Client: What surface of the target does the binder cover?

Consultant: It lies across several strands and adjoining loops of a SnoaL-like domain-containing protein from Palleronia. The structures and binding changes here all come from computational modelling, not measurement.

Client: These are the starting sequences.

Target: MPEIDFQSWIDARSKSFFDYDFDKHLTLVHLPFAIATRTAVFVVEDEDKLRVGFNAWSDMLKSQRATDMICTARKVDPIGDDMIAGTFDTEILRGAVRVCNPYRSTATLRKVDGTWKAISIANGLMNSTWPFVLPNVDRDSGGQELIWTGDTDPTGENDG

Binder: GPILRLKRLIVVLKDGSERIVEADEFWDALLSKPDPNMAELFLGKNKEVKAISIIIETVEDNR

Backbone model:
Amino acid sequence: MPEIDFQSWIDARSKSFFDYDFDKHLTLVHLPFAIATRTAVFVVEDEDKLRVGFNAWSDMLKSQRATDMICTARKVDPIGDDMIAGTFDTEILRGAVRVCNPYRSTATLRKVDGTWKAISIANGLMNSTWPFVLPNVDRDSGGQELIWTGDTDPTGENDG
Amino acid sequence: GPILRLKRLIVVLKDGSERIVEADEFWDALLSKPDPNMAELFLGKNKEVKAISIIIETVEDNR
Repeated sequence: MPEIDFQSWIDARSKSFFDYDFDKHLTLVHLPFAIATRTAVFVVEDEDKLRVGFNAWSDMLKSQRATDMICTARKVDPIGDDMIAGTFDTEILRGAVRVCNPYRSTATLRKVDGTWKAISIANGLMNSTWPFVLPNVDRDSGGQELIWTGDTDPTGENDG
Repeated sequence: GPILRLKRLIVVLKDGSERIVEADEFWDALLSKPDPNMAELFLGKNKEVKAISIIIETVEDNR
């Protein structure tokens, strides 16, 4: 079993979105980077395309007033020398309320010069366009539709 | 533009053989099982091979 703290790796990724820290996010990803959903595949060839996706997701978290993006490691599978598949579930929360139904992903990581970087991620989402503005969770997988409410003040006031 | 989606993975094993994982098989293994085993999916039931290459093959969506 390759030595990896996959939970720490995925936590760093989650934190990078909340901190709007693209430089940190870039250290976690190998380019080119392949992203799959159930309906589409996107190859992120360069830093500019990665930044577009990163900004869109970070903006979504802010617009939803998300307080947490909890990615829970479920399984780490060795698949080759210095390569693993890490399967995890994602919960996006605003306090105690889920922003969407949880969804599952698997990331393929490769150890490059002592650092683990994702070369691909497959997401149990139905998103079919780049960038992902909102997670589109499949209704048949227990997903729920998200309603975008961030066109005005994303900080929210008077939570009655 | 055309929609590109996962059709299959071609897993090249260390001994030079290939495993083909169709998209439906991949998503079923990941999403329908409580404890997915991605190594078994990519490598089969044996642990004799240690290296794989994951090749994502896309096809035009004829809708």

How does this minibinder sit?

Consultant: Its first helix rests against the target's Ala36 to Arg38, Arg104 to Thr106 and Ala122 to Gly124. Its second helix meets the target's Asp77, Ile79 and Ala85, and its first strand pairs with target Val41. Each mutant alters the binder and is compared with the reference, the best design so far.

Client: What about glutamate in place of Asp35, a loop residue with no lasting target contact?

Consultant: It ranks better and becomes the reference. Glu35 just reaches target Lys75. The extra methylene may bring its negative charge nearer the lysine, though the contact is faint.

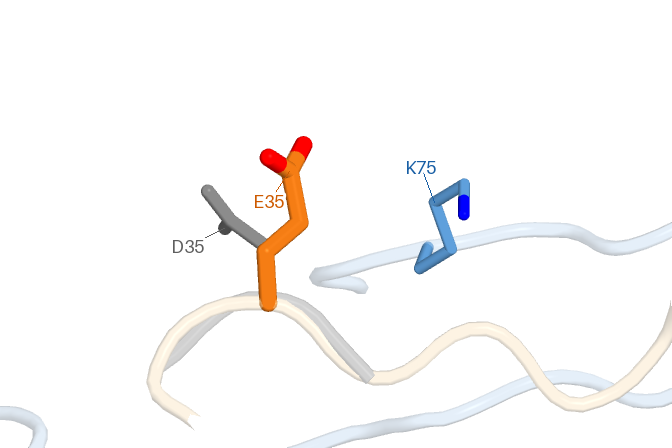
Glutamate in place of Asp35 near target Lys75, with the old side chain gray, the new one orange and target residues blue. The close-ups each come from a single predicted structure, whose polar contacts are dashed; the text counts only contacts that most of the models share.

Client: And asparagine in place of Met38, with leucine in place of Phe42?

Consultant: Both sit in the second helix. Met38 lies against target Asp77 and Ala85, its backbone hydrogen-bonding to Asp77, while Phe42 covers target Ile79. The pair is predicted to destabilize the complex severely, and no reliable binding position emerges. Lost nonpolar surface may be responsible, but neither mutation is isolated.

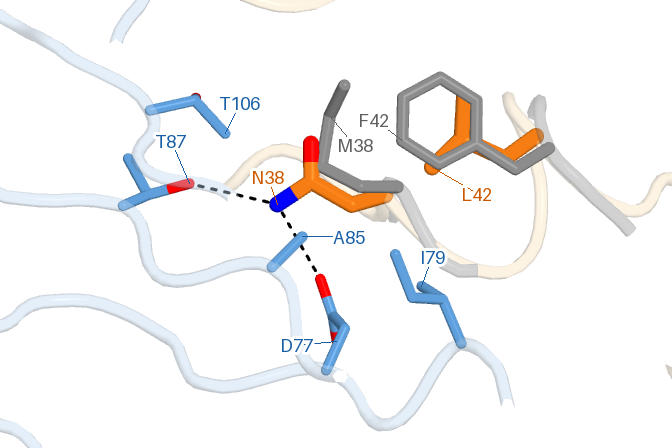
Asparagine in place of Met38 and leucine in place of Phe42, with target Asp77, Ile79 and Ala85.

Client: What does phenylalanine in place of Ala39 do? That alanine, in the same helix, touches target Asp77.

Consultant: It gives a large predicted loss. Phe39 reaches target Ile79 and Ala85 and makes a backbone hydrogen bond to Asp77, but the binder shifts, and its Pro36 and Met38 lose contacts. The ring seems too bulky for the original seating.

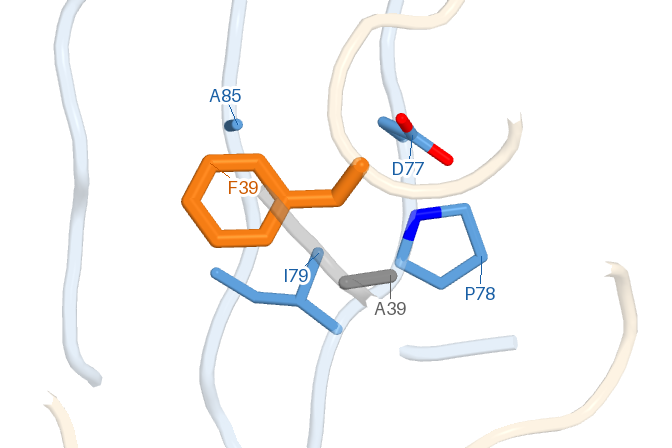
Phenylalanine in place of Ala39, with target Asp77, Pro78, Ile79 and Ala85.

Client: How about tyrosine in place of Phe42 and asparagine in place of Leu43, both of which lean on target Ile79?

Consultant: This mutant is predicted to bind more tightly, so the reference takes both mutations. Tyr42 keeps a ring against Ile79, Asn43 grazes target Pro78 and Ile79, and binder Lys14 gains a salt bridge to target Asp81. More polar groups may suit this edge of the interface, though the credit can't be divided.

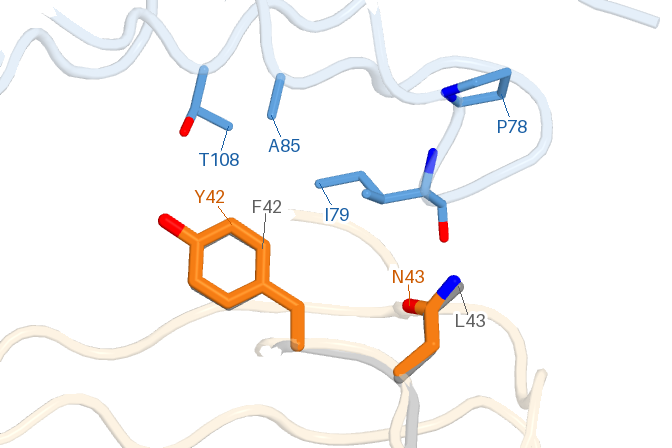
Tyrosine in place of Phe42 and asparagine in place of Leu43, with target Pro78 and Ile79.

Client: Take lysine in place of Trp27, with arginine in place of Tyr42.

Consultant: Trp27, in the first helix, spans the target's Ala36, Thr37, Arg38, Ala122 and Asn123, and Tyr42 covers its Ile79. The mutant ranks far worse, with no dependable placement. Flexible, charged chains probably replace broad rings poorly, and lysine could be repelled by Arg38. Either mutation might be responsible.

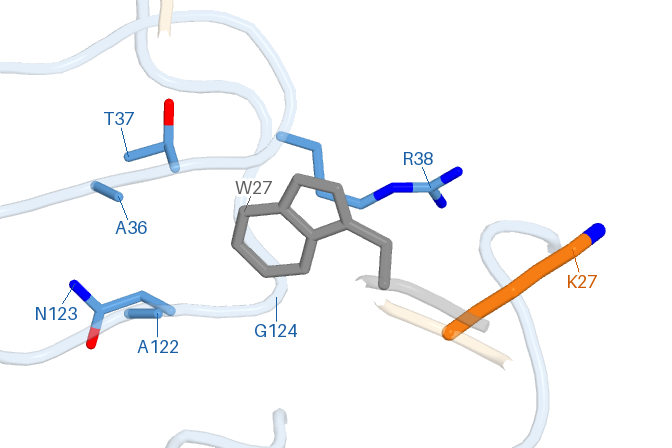
Lysine in place of Trp27, laid onto the earlier pose, with target Ala36, Thr37, Arg38, Ala122 and Asn123.

Client: In the strands, what of valine in place of Leu4 and valine in place of Ile54?

Consultant: Leu4 pairs backbone to backbone with target Val41, and Ile54 brushes target Ala34. Together the mutations are predicted to be harmful. The backbone bond survives, but Val54 has no lasting contact and binder Ile3 leaves target Ala40. Shorter side chains may loosen the packing around these strands.

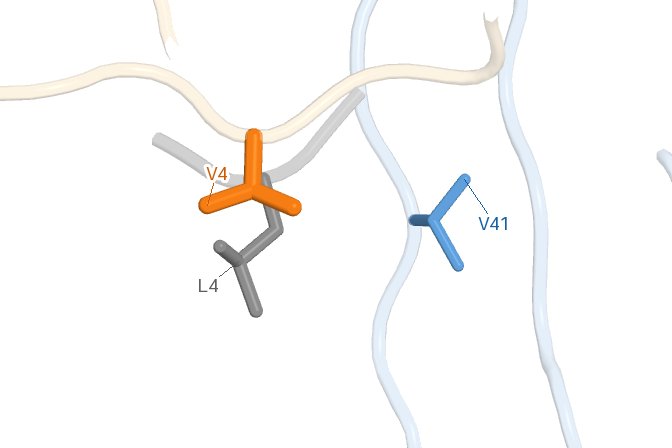
Valine in place of Leu4, beside target Val41.

Client: Suppose we have asparagine in place of Met38 and leucine in place of Ala51.

Consultant: Met38 engages target Asp77 and Ala85, while Ala51, in a loop, has no regular partner. Binding is predicted to be much weaker, and the binder finds no convincing position. Both mutants carrying Asn38 behave this way, which casts suspicion on losing the methionine, although each has a second mutation.

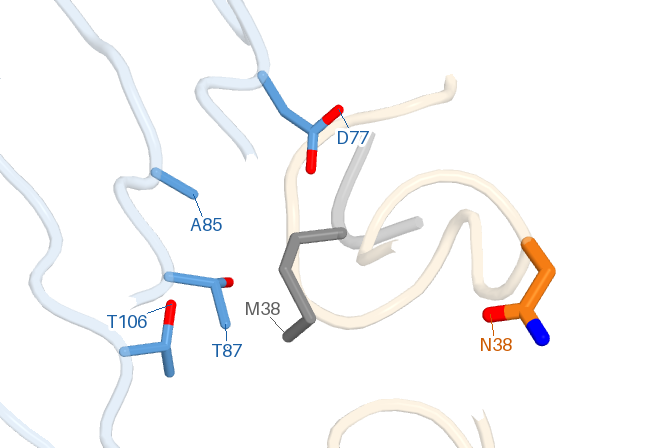
Asparagine in place of Met38, laid onto the earlier pose, with target Asp77 and Ala85.

Client: And tyrosine in place of Phe26, which sits in the first helix against target Thr106 and Ala122?

Consultant: The predicted loss is large. The binder moves, Tyr26 keeps only Ala122, and binder Leu31 and Pro36 come away from target Arg104. There may be no room for the added hydroxyl, or no partner to compensate for burying it.

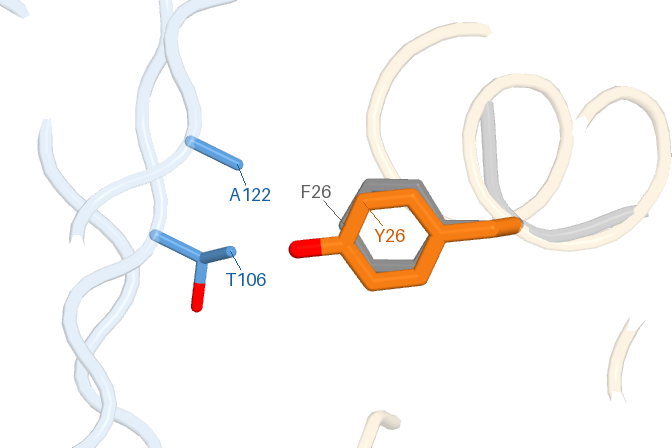
Tyrosine in place of Phe26, with the old binder laid onto the new pose beside target Thr106 and Ala122.

Client: What about threonine in place of Ala39, the residue against target Asp77?

Consultant: It ranks far worse. The binder is displaced, with Thr39 meeting target Glu45 and binder Met38 losing its hydrogen bond to Asp77. Since phenylalanine also moves the binder, this position probably has little spare room. Threonine's branching is also less suited to a helix.

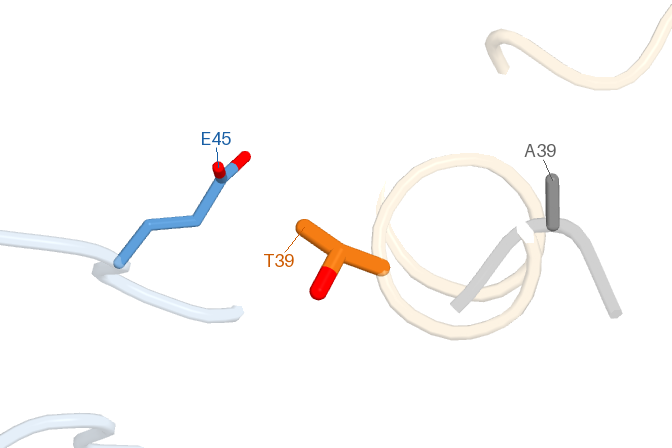
Threonine in place of Ala39, with the old binder laid onto the new pose and target Glu45 drawn.

Client: How does phenylalanine in place of Ile52 fare? That third-strand residue only skims target Ile79.

Consultant: It ranks about the same, and the reference stays. The ring makes fuller contact with Ile79, but binder Trp27, Pro36 and Met38 each give up a contact, so the changes may cancel.

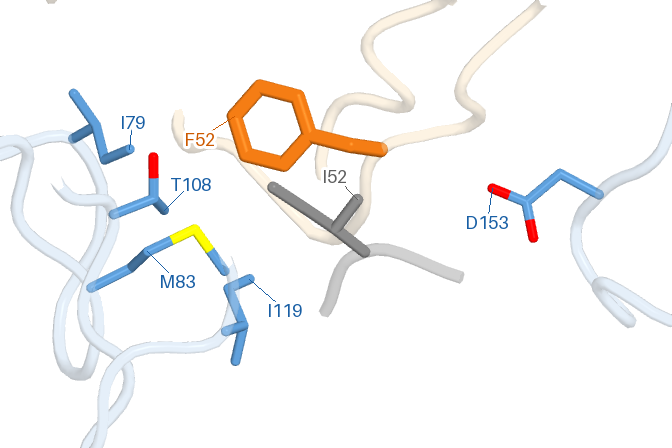
Phenylalanine in place of Ile52, with target Ile79, Met83 and Thr108.

Client: And valine in place of Leu30, which lies in the first helix across target Arg104, Ser105 and Thr106?

Consultant: That is predicted to destabilize the complex. Val30 retains only Thr106, the binder shifts, and its Trp27 and Leu31 lose contacts too. Leucine's length is probably needed to span this stretch of strand.

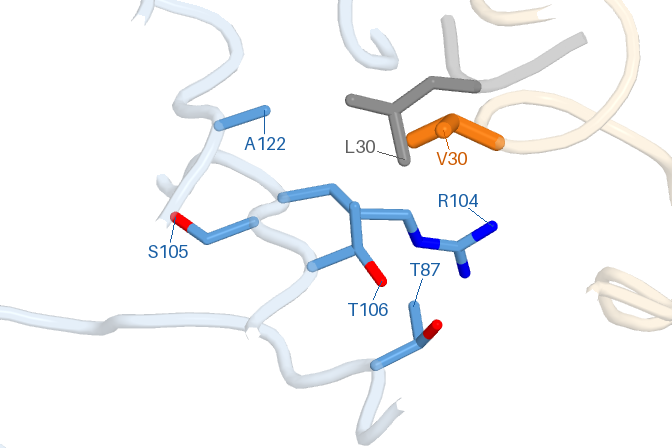
Valine in place of Leu30, with target Arg104, Ser105 and Thr106.

Client: What happens with tryptophan in place of Phe26, against target Thr106 and Ala122?

Consultant: It is predicted to be very harmful, leaving no trustworthy arrangement of the complex. Taken with the tyrosine result, this suggests a space that fits phenylalanine and little more.

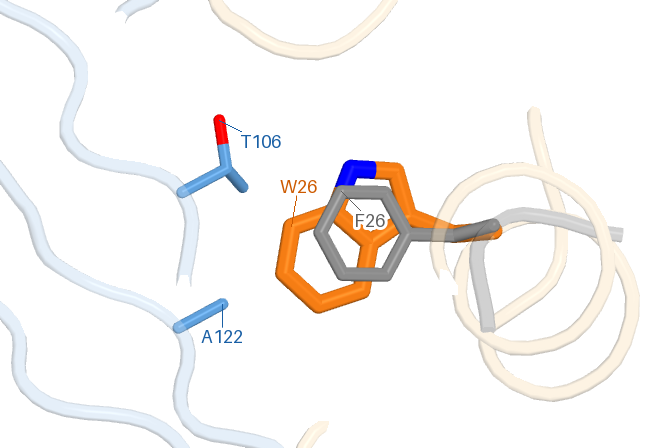
Tryptophan in place of Phe26, laid onto the earlier pose, with target Thr106 and Ala122.

Client: And tryptophan in place of Phe26 together with tyrosine in place of Lys14, the loop residue salt-bridged to target Asp81?

Consultant: This also ranks far worse and lacks a reliable placement. Tyrosine cannot form that salt bridge, but Trp26 alone already gives such a result, so we learn little about Lys14.

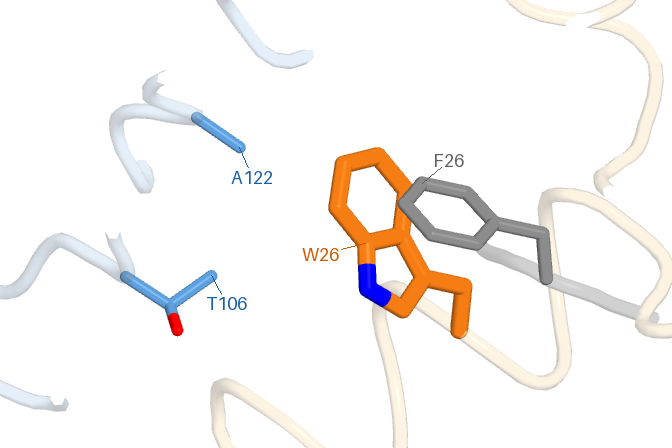
Tryptophan in place of Phe26 in the double mutant, with target Thr106 and Ala122.

Client: What about asparagine in place of Leu31?

Consultant: Leu31, in the first helix, touches the target's Arg38, Arg104 and Gly124. The mutant is predicted to bind more weakly, and Asn31 holds none of those contacts. Arginine has a hydrocarbon stem beneath its charged tip, which leucine probably covers better than a small amide can.

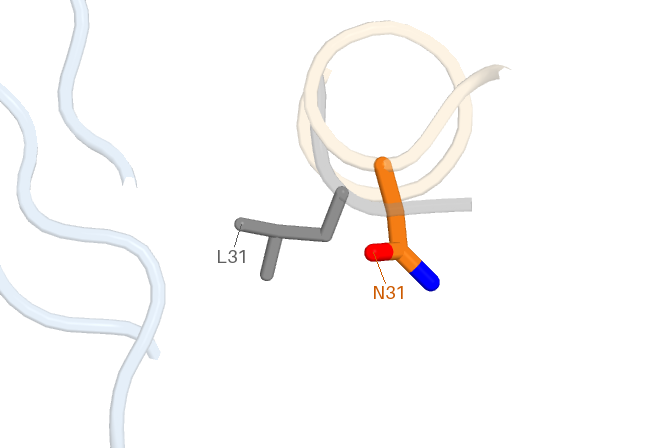
Asparagine in place of Leu31, with the old binder laid onto the new pose and no target residue close enough to draw.

Client: Consider glutamate in place of Ile52, with its light touch on target Ile79.

Consultant: It is a predicted gain and becomes the reference. Glu52 hydrogen-bonds through its backbone to target Arg110, and binder Asn43 and Ala51 both bond to the backbone of target Ile79. Binder Glu48 also no longer sits close to the like charge of target Asp81. The benefit may come from this local rearrangement. Attraction to Arg110 could contribute, but no salt bridge to it appears.

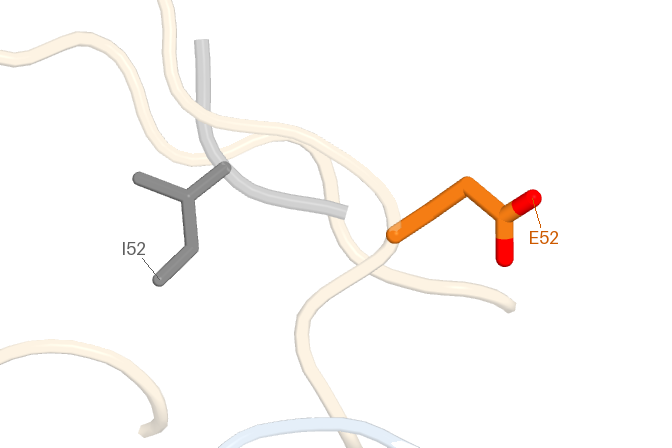
Glutamate in place of Ile52, with the old binder laid onto the new pose and no target residue close enough to draw.

Client: And glutamate in place of Val59, a third-strand residue with no persistent target contact?

Consultant: It is predicted to be harmless, but offers no gain and isn't kept. Glu59 finds no partner either.

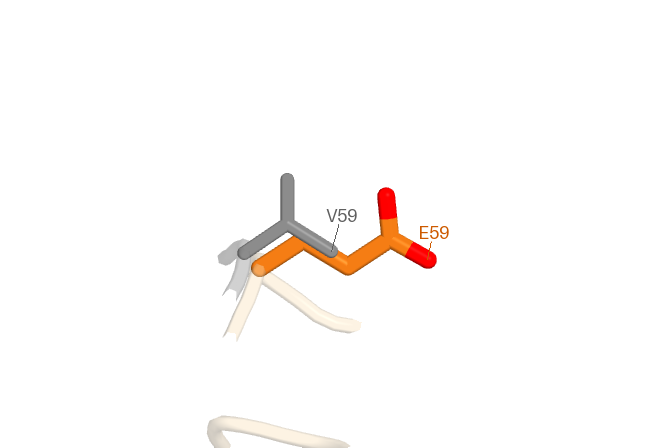
Glutamate in place of Val59, with no target residue close enough to draw.

Client: What if glutamate in place of Val59 comes with lysine in place of Asn62, a loop residue also clear of the target?

Consultant: The ranking is essentially unchanged, so the reference stands. Neither new side chain engages the target.

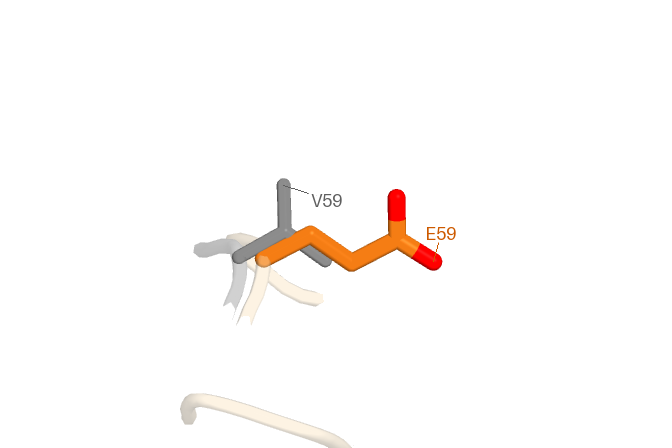
Glutamate in place of Val59 in the double mutant, with no target residue close enough to draw.

Client: And lysine in place of Asn62 alone?

Consultant: From a position off the interface, it ranks level with the reference and isn't carried forward. Lys62 makes no lasting contact, so its charge presumably has little to act on.

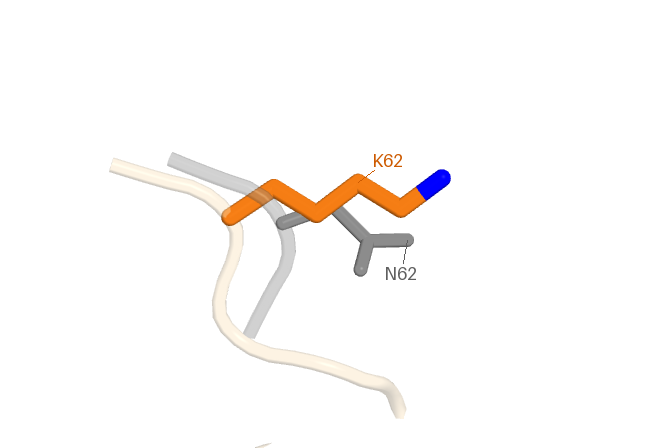
Lysine in place of Asn62, with no target residue close enough to draw.

Client: Which design ranks best overall?

Consultant: The one combining Glu35, Tyr42, Asn43 and Glu52. It ranks far better than the start, and its interface is predicted with confidence.

Its sequence is: GPILRLKRLIVVLKDGSERIVEADEFWDALLSKPEPNMAELYNGKNKEVKAESIIIETVEDNR

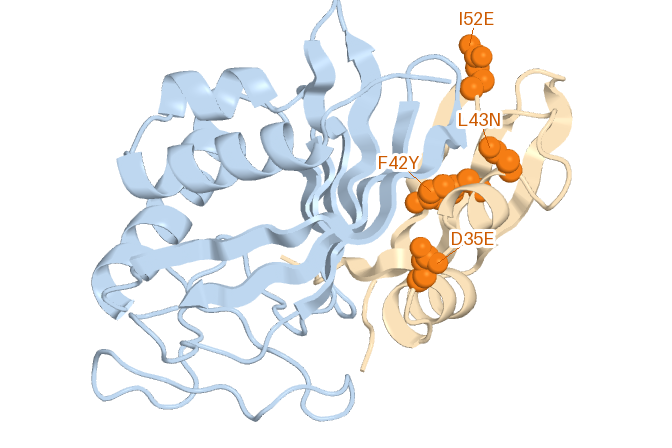
The whole final complex, with the target pale blue, the binder pale orange and side chains that differ from the start as orange spheres.

Client: So what does this target want from a binder?

Consultant: The predictions favor a closely fitted nonpolar face on the first helix: Phe26 against target Thr106 and Ala122, Leu30 along target Arg104 to Thr106, and Leu31 against target Arg38 and Arg104. On the second helix they favor a small Ala39 beside target Asp77. Binder Trp27, Met38, a ring at position 42 over target Ile79, and the strand residues Leu4 and Ile54 also look worth keeping, though that evidence comes from paired mutations.

Around this core they favor polar residues: Glu35 near target Lys75, Asn43 (alongside Tyr42) by the backbone of target Ile79, and Glu52 near target Arg110. They argue against enlarging binder positions 26 or 39, shortening Leu30, or trading Leu31 for a small polar residue, while the charges tried at binder positions 59 and 62 make no appreciable predicted difference.